# Tuning an antibody against a PqqD family protein

The surface this antibody covers brings together short strands, parts of several helices and the loops next to them. It mixes hydrophobic side chains with charged ones and exposed backbone. The target is a PqqD family protein from a Dermatophilaceae bacterium, possibly just one domain of it, and the binder is an Fv, a pair of heavy and light variable domains. All structures and binding outcomes here are computational predictions, not experimental measurements.

Target sequence: MTDPVVTATEVADALVGDDGAVVLVVSGGQHHVLRLSLLGQAIREIAATGVPMSRLTDELVGRFGGAGADPAADVVALVNQLESAGLVRVDG

Starting Fv: VH: EVQLQQSGPELVKPGASVKISCKASGYTFTKSKMNWMKQSPEKSLEWIGEINPKTGVTTDNQKFKAKATLTVDKSSSTAYMQLKSLTSEDSAVYYCARGELLYWGQGTSVTVSS VL: DIVLTQSPASLAVSLGQRATISCRASESLKGVDGNYLQWYQQKPGQPPKVLIYAALFRISGVPARFSGSGSGTDFSLNIHPVEEDDIAMYFCQQGVQLPLTFGGGTKLEIK

The two are predicted to dock like this:
């Protein structure tokens, strides 16, 4: 598996708190309000200027403790969900 | 270290009211929502509601809307829950918990006896 | 309201063996950033203690013998190997929508 770079996309607005965030995403001329947990906000913070997927995984494990049997696969799945929501971009 | 220190046990008569406190320390009180839960003997936990301590805005579980009132005092970093018109059904342990429920108070036992 | 159904209601497991606790949700717990499902351990006289965050992530300081799995509506907490300190109640909890709701609990005993 390659080590793609994950970059947080720019959002129209964000209200960031200690419990996660509420972000405003504009898609197709419409505004969408999306709720992020601590996990989603942490991913976007770590990836603010771009981060390799392997380093994102290491950082999340450091912050939240160990994940299940395959942390790398779990993080890839999370990143793919965020990409589908327009909250990160994956390059590589 | 995040800590939530709740007020002590309450023994009260039916029809009375009680006010339970939850004093927060180890984090910025206004940056996390405060939640309240009820745990009856041999029952699962039930969410009562949440309060945004910065704005005072609450979101309540409809089941508890007439029973519980949530408030905060920002200057003392303390959240409060008032339970009114108490019946034996209200006898339980009540918990406060921060944000996504990762940090819990020690619990406050309320016993309603005739 | 999202109903969380835990099974079994009680479970007796030999020391060193595997305990598996199921949590099934009446609606998907999946948000844009993962599943909004936590697992808690509660010992008598104590508040719940979080073990697993977002279905999959073990909270720092929680022993590695605890792991979570699942997505959408079907989730599991695994304890392997089971130790005497693991005698407790276990709850799942969803945070995807209000009101927050909890599973009915699973009592773990050593046989």
């Amino acid at each position: 598996m390659t080590d793609p770079v994950v970059t947080a996309t720019e959002v129209a607005d964000a209200l960031v708190g200690d419990d996660g965030a509420v972000v405003l995403v504009v898609s197709g001329g419409q505004h969408h309000v999306l709720r992020l947990s601590l996990l989603g906000q942490a991913i976007r913070e770590i990836a603010a200027t771009g981060v390799p997927m392997s380093r994102l995984t290491d950082e999340l494990v450091g912050r939240f403790g160990g994940a299940g049997a395959d942390p790398a696969a779990d993080v890839v799945a999370l990143v793919n969900q965020l990409e589908s929501a327009g909250l990160v971009r994956v390059d590589g | 270290e995040v800590q939530l220190q709740q007020s002590g046990p309450e023994l009260v008569k039916p029809g009375a009211s009680v006010k339970i406190s939850c004093k927060a320390s180890g984090y910025t009180f206004t940056k996390s929502k405060m939640n309240w839960m009820k745990q009856s003997p041999e029952k699962s936990l039930e969410w009562i509601g949440e309060i945004n301590p910065k704005t005072g805005v609450t979101t309540d579980n409809q089941k508890f809307k007439a029973k519980a009132t949530l408030t905060v005092d920002k200057s003392s970093s303390t959240a409060y829950m008032q339970l009114k018109s108490l019946t034996s059904e209200d006898s339980a342990v009540y918990y406060c918990a921060r944000g996504e429920l990762l940090y819990w108070g020690q619990g406050t036992s309320v016993t309603v006896s005739s | 309201d999202i109903v969380l159904t835990q099974s079994p209601a009680s479970l007796a497991v030999s020391l060193g063996q595997r305990a598996t606790i199921s949590c099934r949700a009446s609606e998907s717990l999946k948000g844009v950033d993962g599943n909004y499902l936590q697992w808690y351990q509660q010992k008598p006289g104590q508040p719940p203690k979080v073990l697993i965050y977002a279905a999959l992530f073990r909270i720092s300081g929680v022993p590695a013998r605890f792991s979570g799995s699942g997505s959408g509506t079907d989730f599991s907490l695994n304890i392997h190997p089971v130790e005497e300190d693991d005698i407790a109640m276990y709850f799942c909890q969803q945070g995807v929508q209000l009101p927050l709701t909890f599973g009915g609990g699973t009592k773990l005993e050593i046989k």

Binder residues carry H: or L: for the heavy or light chain and are numbered sequentially along each; residues without a prefix belong to the target. Each variant is built on the running best and compared with it.

1. L:G34A/L:I59G/L:S60G is strongly disfavored by the calculation. L:Gly34 in CDR-L1 only grazes Leu78 and Gln81, while L:Ile59 and L:Ser60 in CDR-L2 lie loosely by Phe64. The variant has no reliable modelled placement, so its contacts cannot be read. A methyl group might crowd the first loop, or the new glycines might loosen the second.

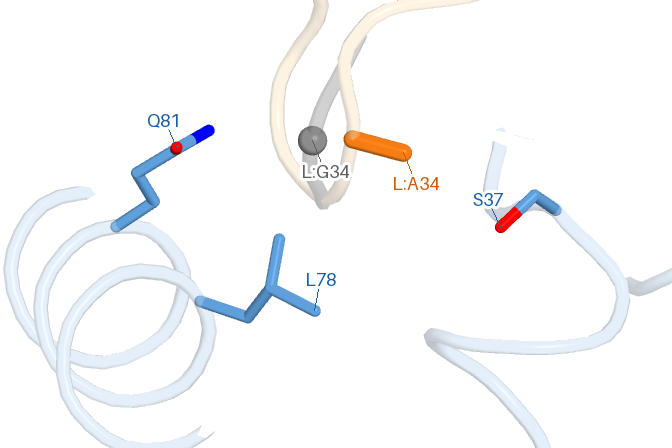
L:G34A near Ser37, Leu78 and Gln81, with the old side chain gray, the new one orange and target residues blue, as in all the close-ups. Throughout, dashed lines are the polar contacts of just the one model drawn; the text counts only contacts that most of the models share.

2. With L:Y53A/L:L56R/L:F57Y, predicted binding is greatly reduced. Framework residue L:Tyr53 hydrogen-bonds to the Leu38 backbone and rests on Leu39 and Phe64. In CDR-L2, L:Leu56 lies against Asp74, and L:Phe57 sits among Leu39, Phe64, Ala67 and Leu78. No trustworthy complex emerges. Removing one ring and adding a hydroxyl to another could both be costly on such an oily patch.

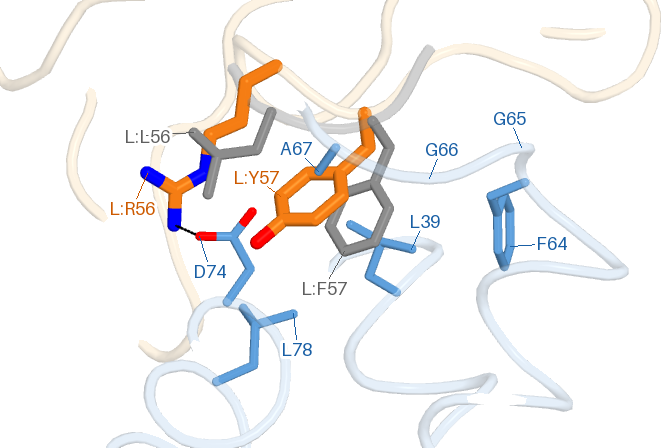
L:F57Y and L:L56R with Leu39, Phe64, Ala67, Asp74 and Leu78.

3. H:K31R/L:F57W/L:I59L comes out ahead in the prediction. The larger ring of L:Trp57 keeps the phenylalanine's neighbors and also reaches Leu60, Val61 and Val75, while L:Leu59 settles against Phe64. In CDR-H1, H:Arg31 retains the lysine's backbone hydrogen bond to Asp18 and adds a salt bridge. Better hydrophobic filling and charge pairing may each contribute, and all three swaps enter the running best.

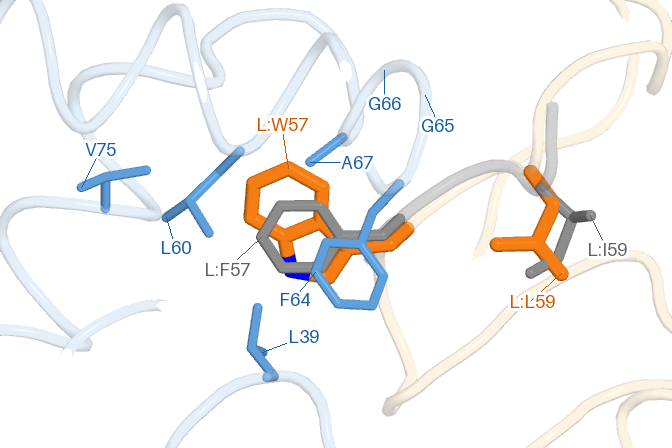
L:F57W and L:I59L with Leu39, Leu60, Phe64, Ala67 and Val75.

4. H:G99A/L:Y36I falls far behind in the prediction. L:Tyr36 in CDR-L1 lies across Arg35 and Ser37 and hydrogen-bonds to their backbone; isoleucine merely brushes Ser37. In CDR-H3, H:Ala99 gains a backbone hydrogen bond to Asp19, but H:Ser32 loses its own bond to that residue. A short, branched side chain probably cannot cover what the ring did.

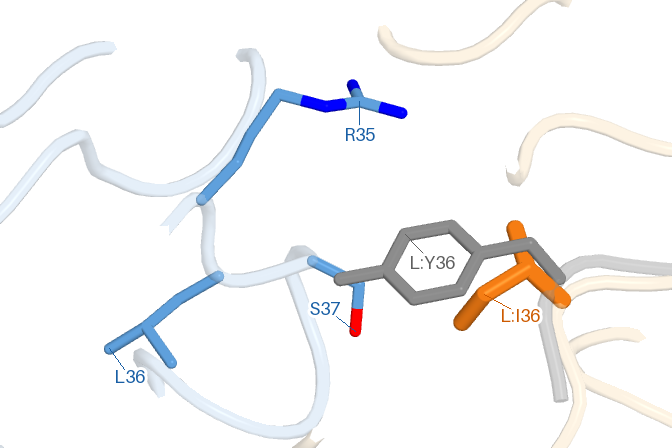
L:Y36I beside Arg35, Leu36 and Ser37.

5. The calculation heavily disfavors H:K33R/L:D33S/L:R58L. In CDR-L1, L:Ser33 still bonds to Ser37 but gives up the aspartate's hold on Leu36 and Gly40. In CDR-H1, H:Arg33 gains a salt bridge to Asp19 while bringing positive charge close to Arg35, which loses contacts with L:Tyr36 and L:Gly95. L:Leu58 preserves the CDR-L2 backbone bond to Gly66 and adds one to Gly65. The disruption along Arg35 to Gly40 may outweigh these gains.

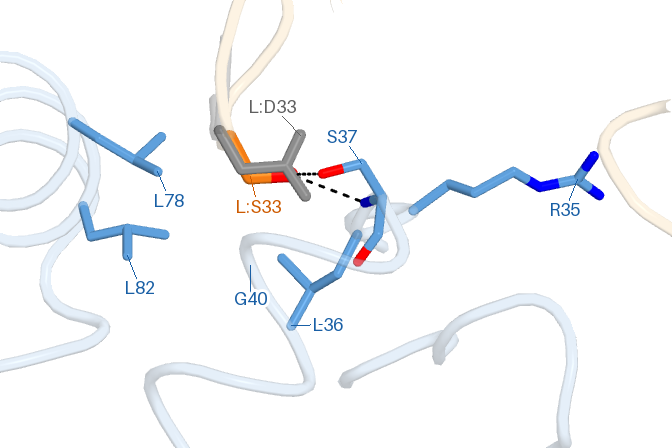
L:D33S with Arg35, Leu36, Ser37 and Gly40.

6. Predicted binding is improved by L:Y36W/L:L98F. L:Trp36 forgoes the tyrosine's hydrogen bonds but spreads across Arg35, Leu36 and Ser37. In CDR-L3, L:Phe98 meets Arg35, where leucine had no steady contact. Aromatic faces suit arginine's flat, charged end, which may compensate for lost polar contacts, including H:Arg98 with Asp18 and H:Ser32 with Asp19. Both swaps are carried forward.

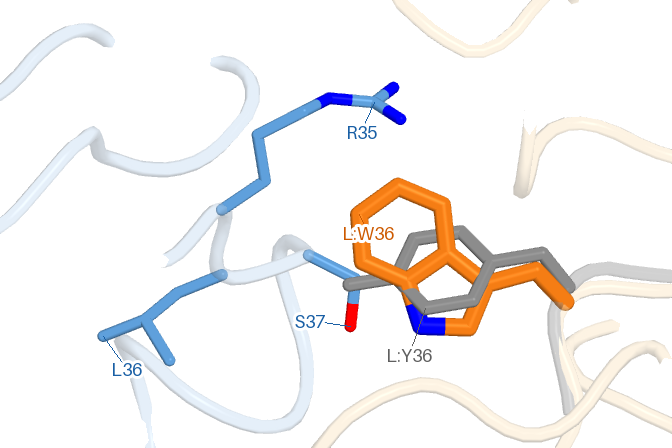
L:Y36W beside Arg35, Leu36 and Ser37.

7. L:D33S/L:W57R/L:R58G sharply reduces predicted binding. L:Arg57 forms a salt bridge with Asp74 but no longer reaches Leu60, Val61 or Val75 as tryptophan did. L:Ser33 lacks the aspartate's bonds to the backbone of Ser37 and Gly40, and L:Gly58 drops the backbone bond to Gly66. A new charge pair seems poor payment for an emptier pocket and fewer backbone anchors.

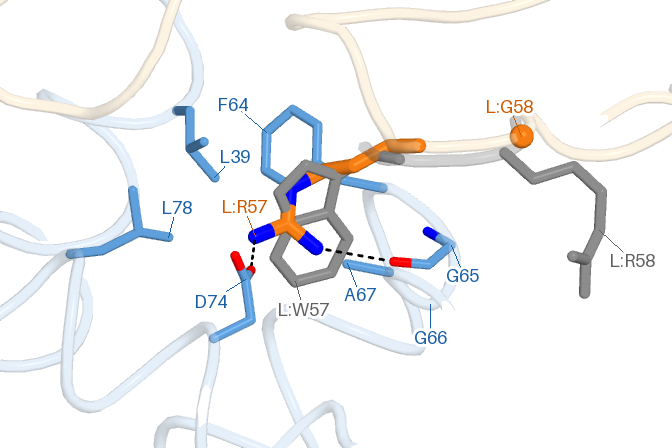
L:W57R and L:R58G with Leu39, Phe64, Gly66, Ala67 and Asp74.

8. H:T28R/L:L56D comes out behind in the prediction. In CDR-H1, H:Arg28 makes a salt bridge with Asp18, which threonine hardly reached. L:Asp56 gains a backbone bond to Gly68, yet puts a negative charge beside Asp74, where leucine rested. Repulsion between the carboxylates is the likeliest cost.

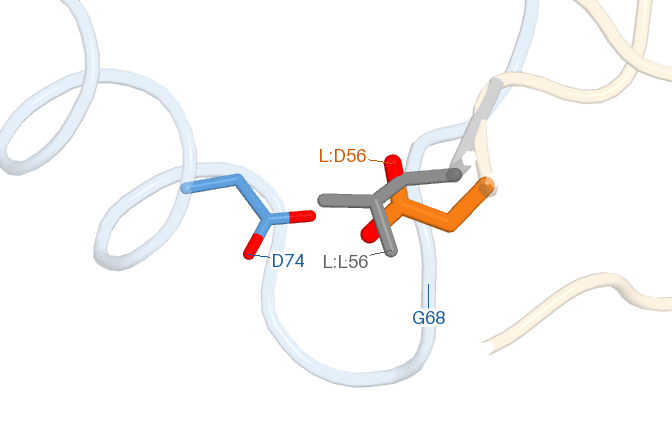
L:L56D near Gly68 and Asp74.

9. L:G31S/L:Y53I is disfavored by the calculation. L:Tyr53 bonds to the backbone of Leu38 and Leu39 and leans on Leu39 and Phe64, whereas isoleucine makes no lasting contact. In CDR-L1, L:Ser31 loses the glycine's backbone bond to Gln81. Either change could matter, though hydrophobicity alone appears not to replace tyrosine's reach and hydroxyl.

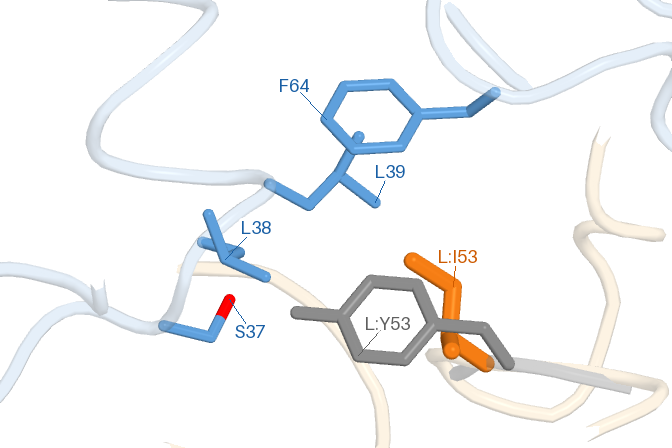
L:Y53I with Ser37, Leu38, Leu39 and Phe64.

10. For L:G34E/L:R58Y, predicted binding drops steeply. L:Gly34 lies close to Leu78 and Gln81, and L:Arg58 holds Gly66 through its backbone. The variant cannot be positioned with confidence, so the cause stays open. One possibility is that glutamate is too large and charged for the glycine's spot.

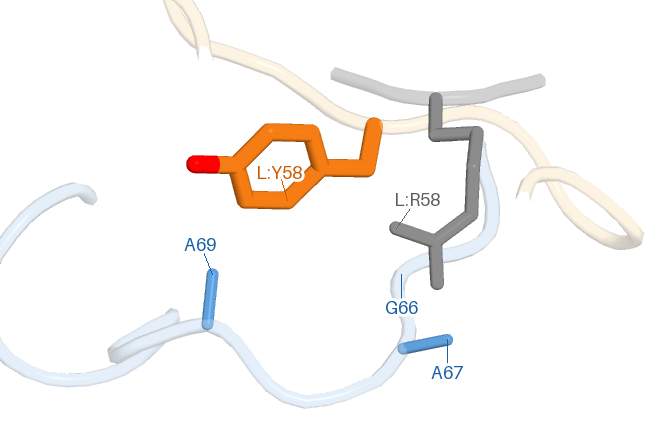
L:R58Y near Gly66, Ala67 and Ala69.

11. The prediction puts L:G34Q/L:L59S far behind. L:Gln34 touches and hydrogen-bonds to Ser37, but H:Glu100 stops resting against that residue, L:Gly31 loses its bond to Gln81, and L:Val32 leaves Ala85. L:Ser59 loses the leucine's light touch on Phe64. Although some contacts return at Asp18, Asp19 and Leu36, the pattern suggests that a side chain at L:34 displaces its neighbors.

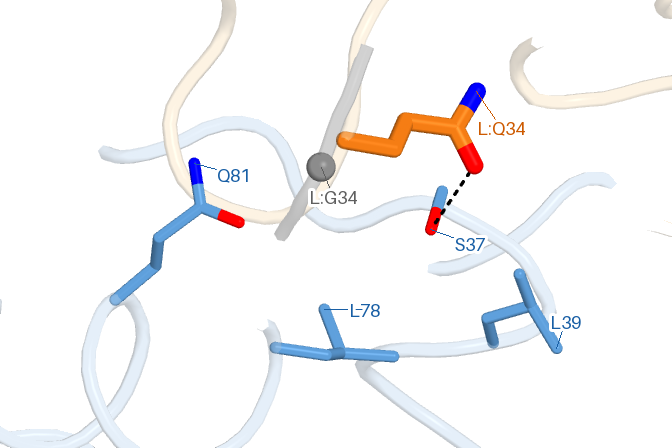
L:G34Q with Ser37, Leu39, Leu78 and Gln81.

12. L:D33T/L:Y53R/L:R58L is disfavored by a wide computed margin. It replaces both L:Asp33 and L:Tyr53, whose side chains bond to the backbone from Ser37 to Gly40, and leaves no dependable model to inspect. Backbone amides at the start of a helix welcome acceptors such as aspartate, so threonine and arginine may be poor substitutes here.

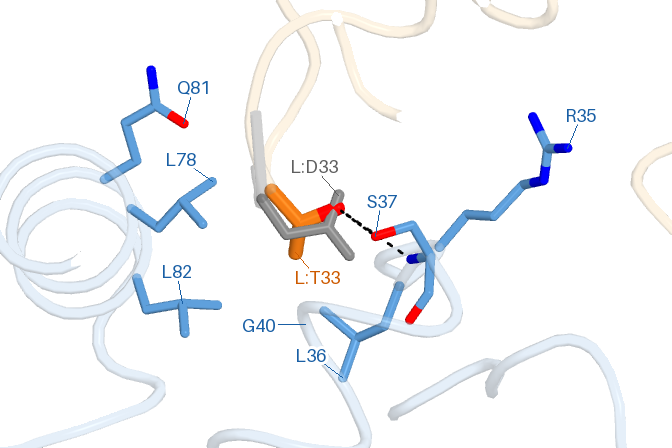
L:D33T with Leu36, Ser37, Gly40 and Leu82.

13. H:P53A/L:L29V/L:K30L is favored by the calculation. Neither H:53 in CDR-H2 nor L:29 in CDR-L1 steadily touches the target, before or after, and L:Leu30 skims Gln81 just as lysine did. L:Gly31 even loses its bond to Gln81. The contacts do not explain the gain, but the three swaps join the running best.

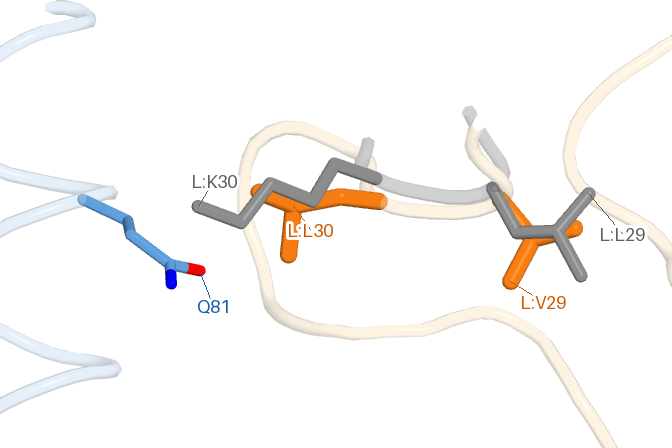
L:K30L and L:L29V near Gln81.

14. With L:V32Y/L:Y53I, predicted binding is much reduced. In CDR-L1, L:Tyr32 keeps the valine's contact with Ala85 and adds Leu34. L:Ile53 again makes none of the tyrosine's contacts, and L:Trp57 and L:Leu59 no longer press on Phe64, despite new backbone bonds nearby. L:Tyr53 may help organize that hydrophobic cluster, though the bulkier L:32 could share the blame.

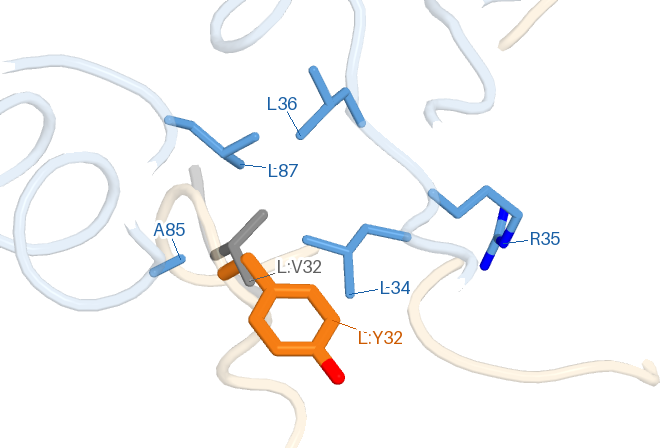
L:V32Y with Leu34, Ala85 and Leu87.

15. L:V32G/L:W57F/L:F98L trails far behind in the prediction. Each swap shrinks a side chain that touches the target: L:Val32 at Ala85, L:Trp57 in the hydrophobic pocket and L:Phe98 at Arg35. The resulting complex is too uncertain to interpret. Since the starting design has the same smaller residues at L:57 and L:98, the new glycine or the combination may be responsible.

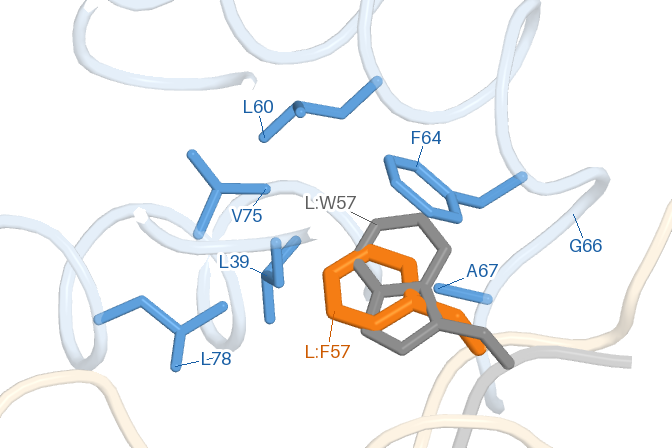
L:W57F with Leu39, Leu60, Phe64, Val75 and Leu78.

16. L:G31S/L:R58N leaves predicted binding essentially unchanged. L:Ser31 skims Gln81 as glycine now does, L:Asn58 keeps the backbone bond to Gly66, and L:Val32 gains one to Leu82. A backbone bond needs no particular side chain, which may explain the tolerance at L:58. The running best stays as it is.

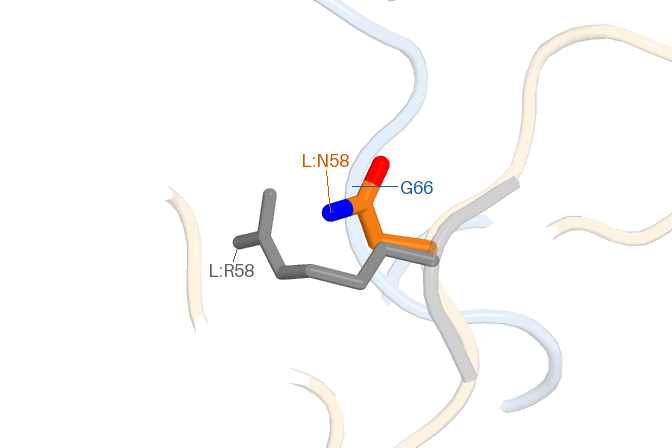
L:R58N beside Gly66.

The best design overall is variant 13, which comes out far ahead of the start in predicted binding and has a confidently modelled interface. It carries H:K31R/H:P53A/L:L29V/L:K30L/L:Y36W/L:F57W/L:I59L/L:L98F.

Final Fv: VH: EVQLQQSGPELVKPGASVKISCKASGYTFTRSKMNWMKQSPEKSLEWIGEINAKTGVTTDNQKFKAKATLTVDKSSSTAYMQLKSLTSEDSAVYYCARGELLYWGQGTSVTVSS VL: DIVLTQSPASLAVSLGQRATISCRASESVLGVDGNWLQWYQQKPGQPPKVLIYAALWRLSGVPARFSGSGSGTDFSLNIHPVEEDDIAMYFCQQGVQFPLTFGGGTKLEIK

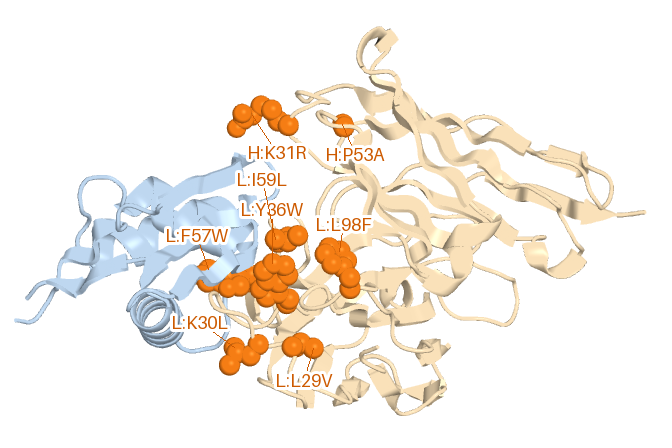
The whole final complex, with the target pale blue, the binder pale orange and the side chains that differ from the start as orange spheres.

So what does this target want? No swap was tested alone, so the preferences are inferred from combinations. The predictions favor large aromatics in two places: tryptophan at L:57, filling the pocket of Leu39, Leu60, Val61, Phe64, Ala67 and Val75, and tryptophan at L:36 with phenylalanine at L:98, around Arg35. Leucine at L:59 adds cover on Phe64, and valine at L:32 meets Ala85.

They also favor side chains that bond to the exposed backbone from Ser37 to Gly40. Every variant replacing L:Asp33 or L:Tyr53 falls behind, and the untested H:Glu100 bonds to the same stretch. Arginine at H:31 suits Asp18, while H:Lys33, L:Arg58, L:Gly95 and L:Val96 hold Asp19, Gly66 and Arg35 through their own backbones.

The calculations argue against any side chain in place of L:Gly34, a smaller or charged residue in the L:57 pocket, negative charge beside Asp74 and added positive charge near Arg35. A new salt bridge or hydrogen bond is not enough to improve predicted binding when the same variant gives up hydrophobic cover or those backbone anchors.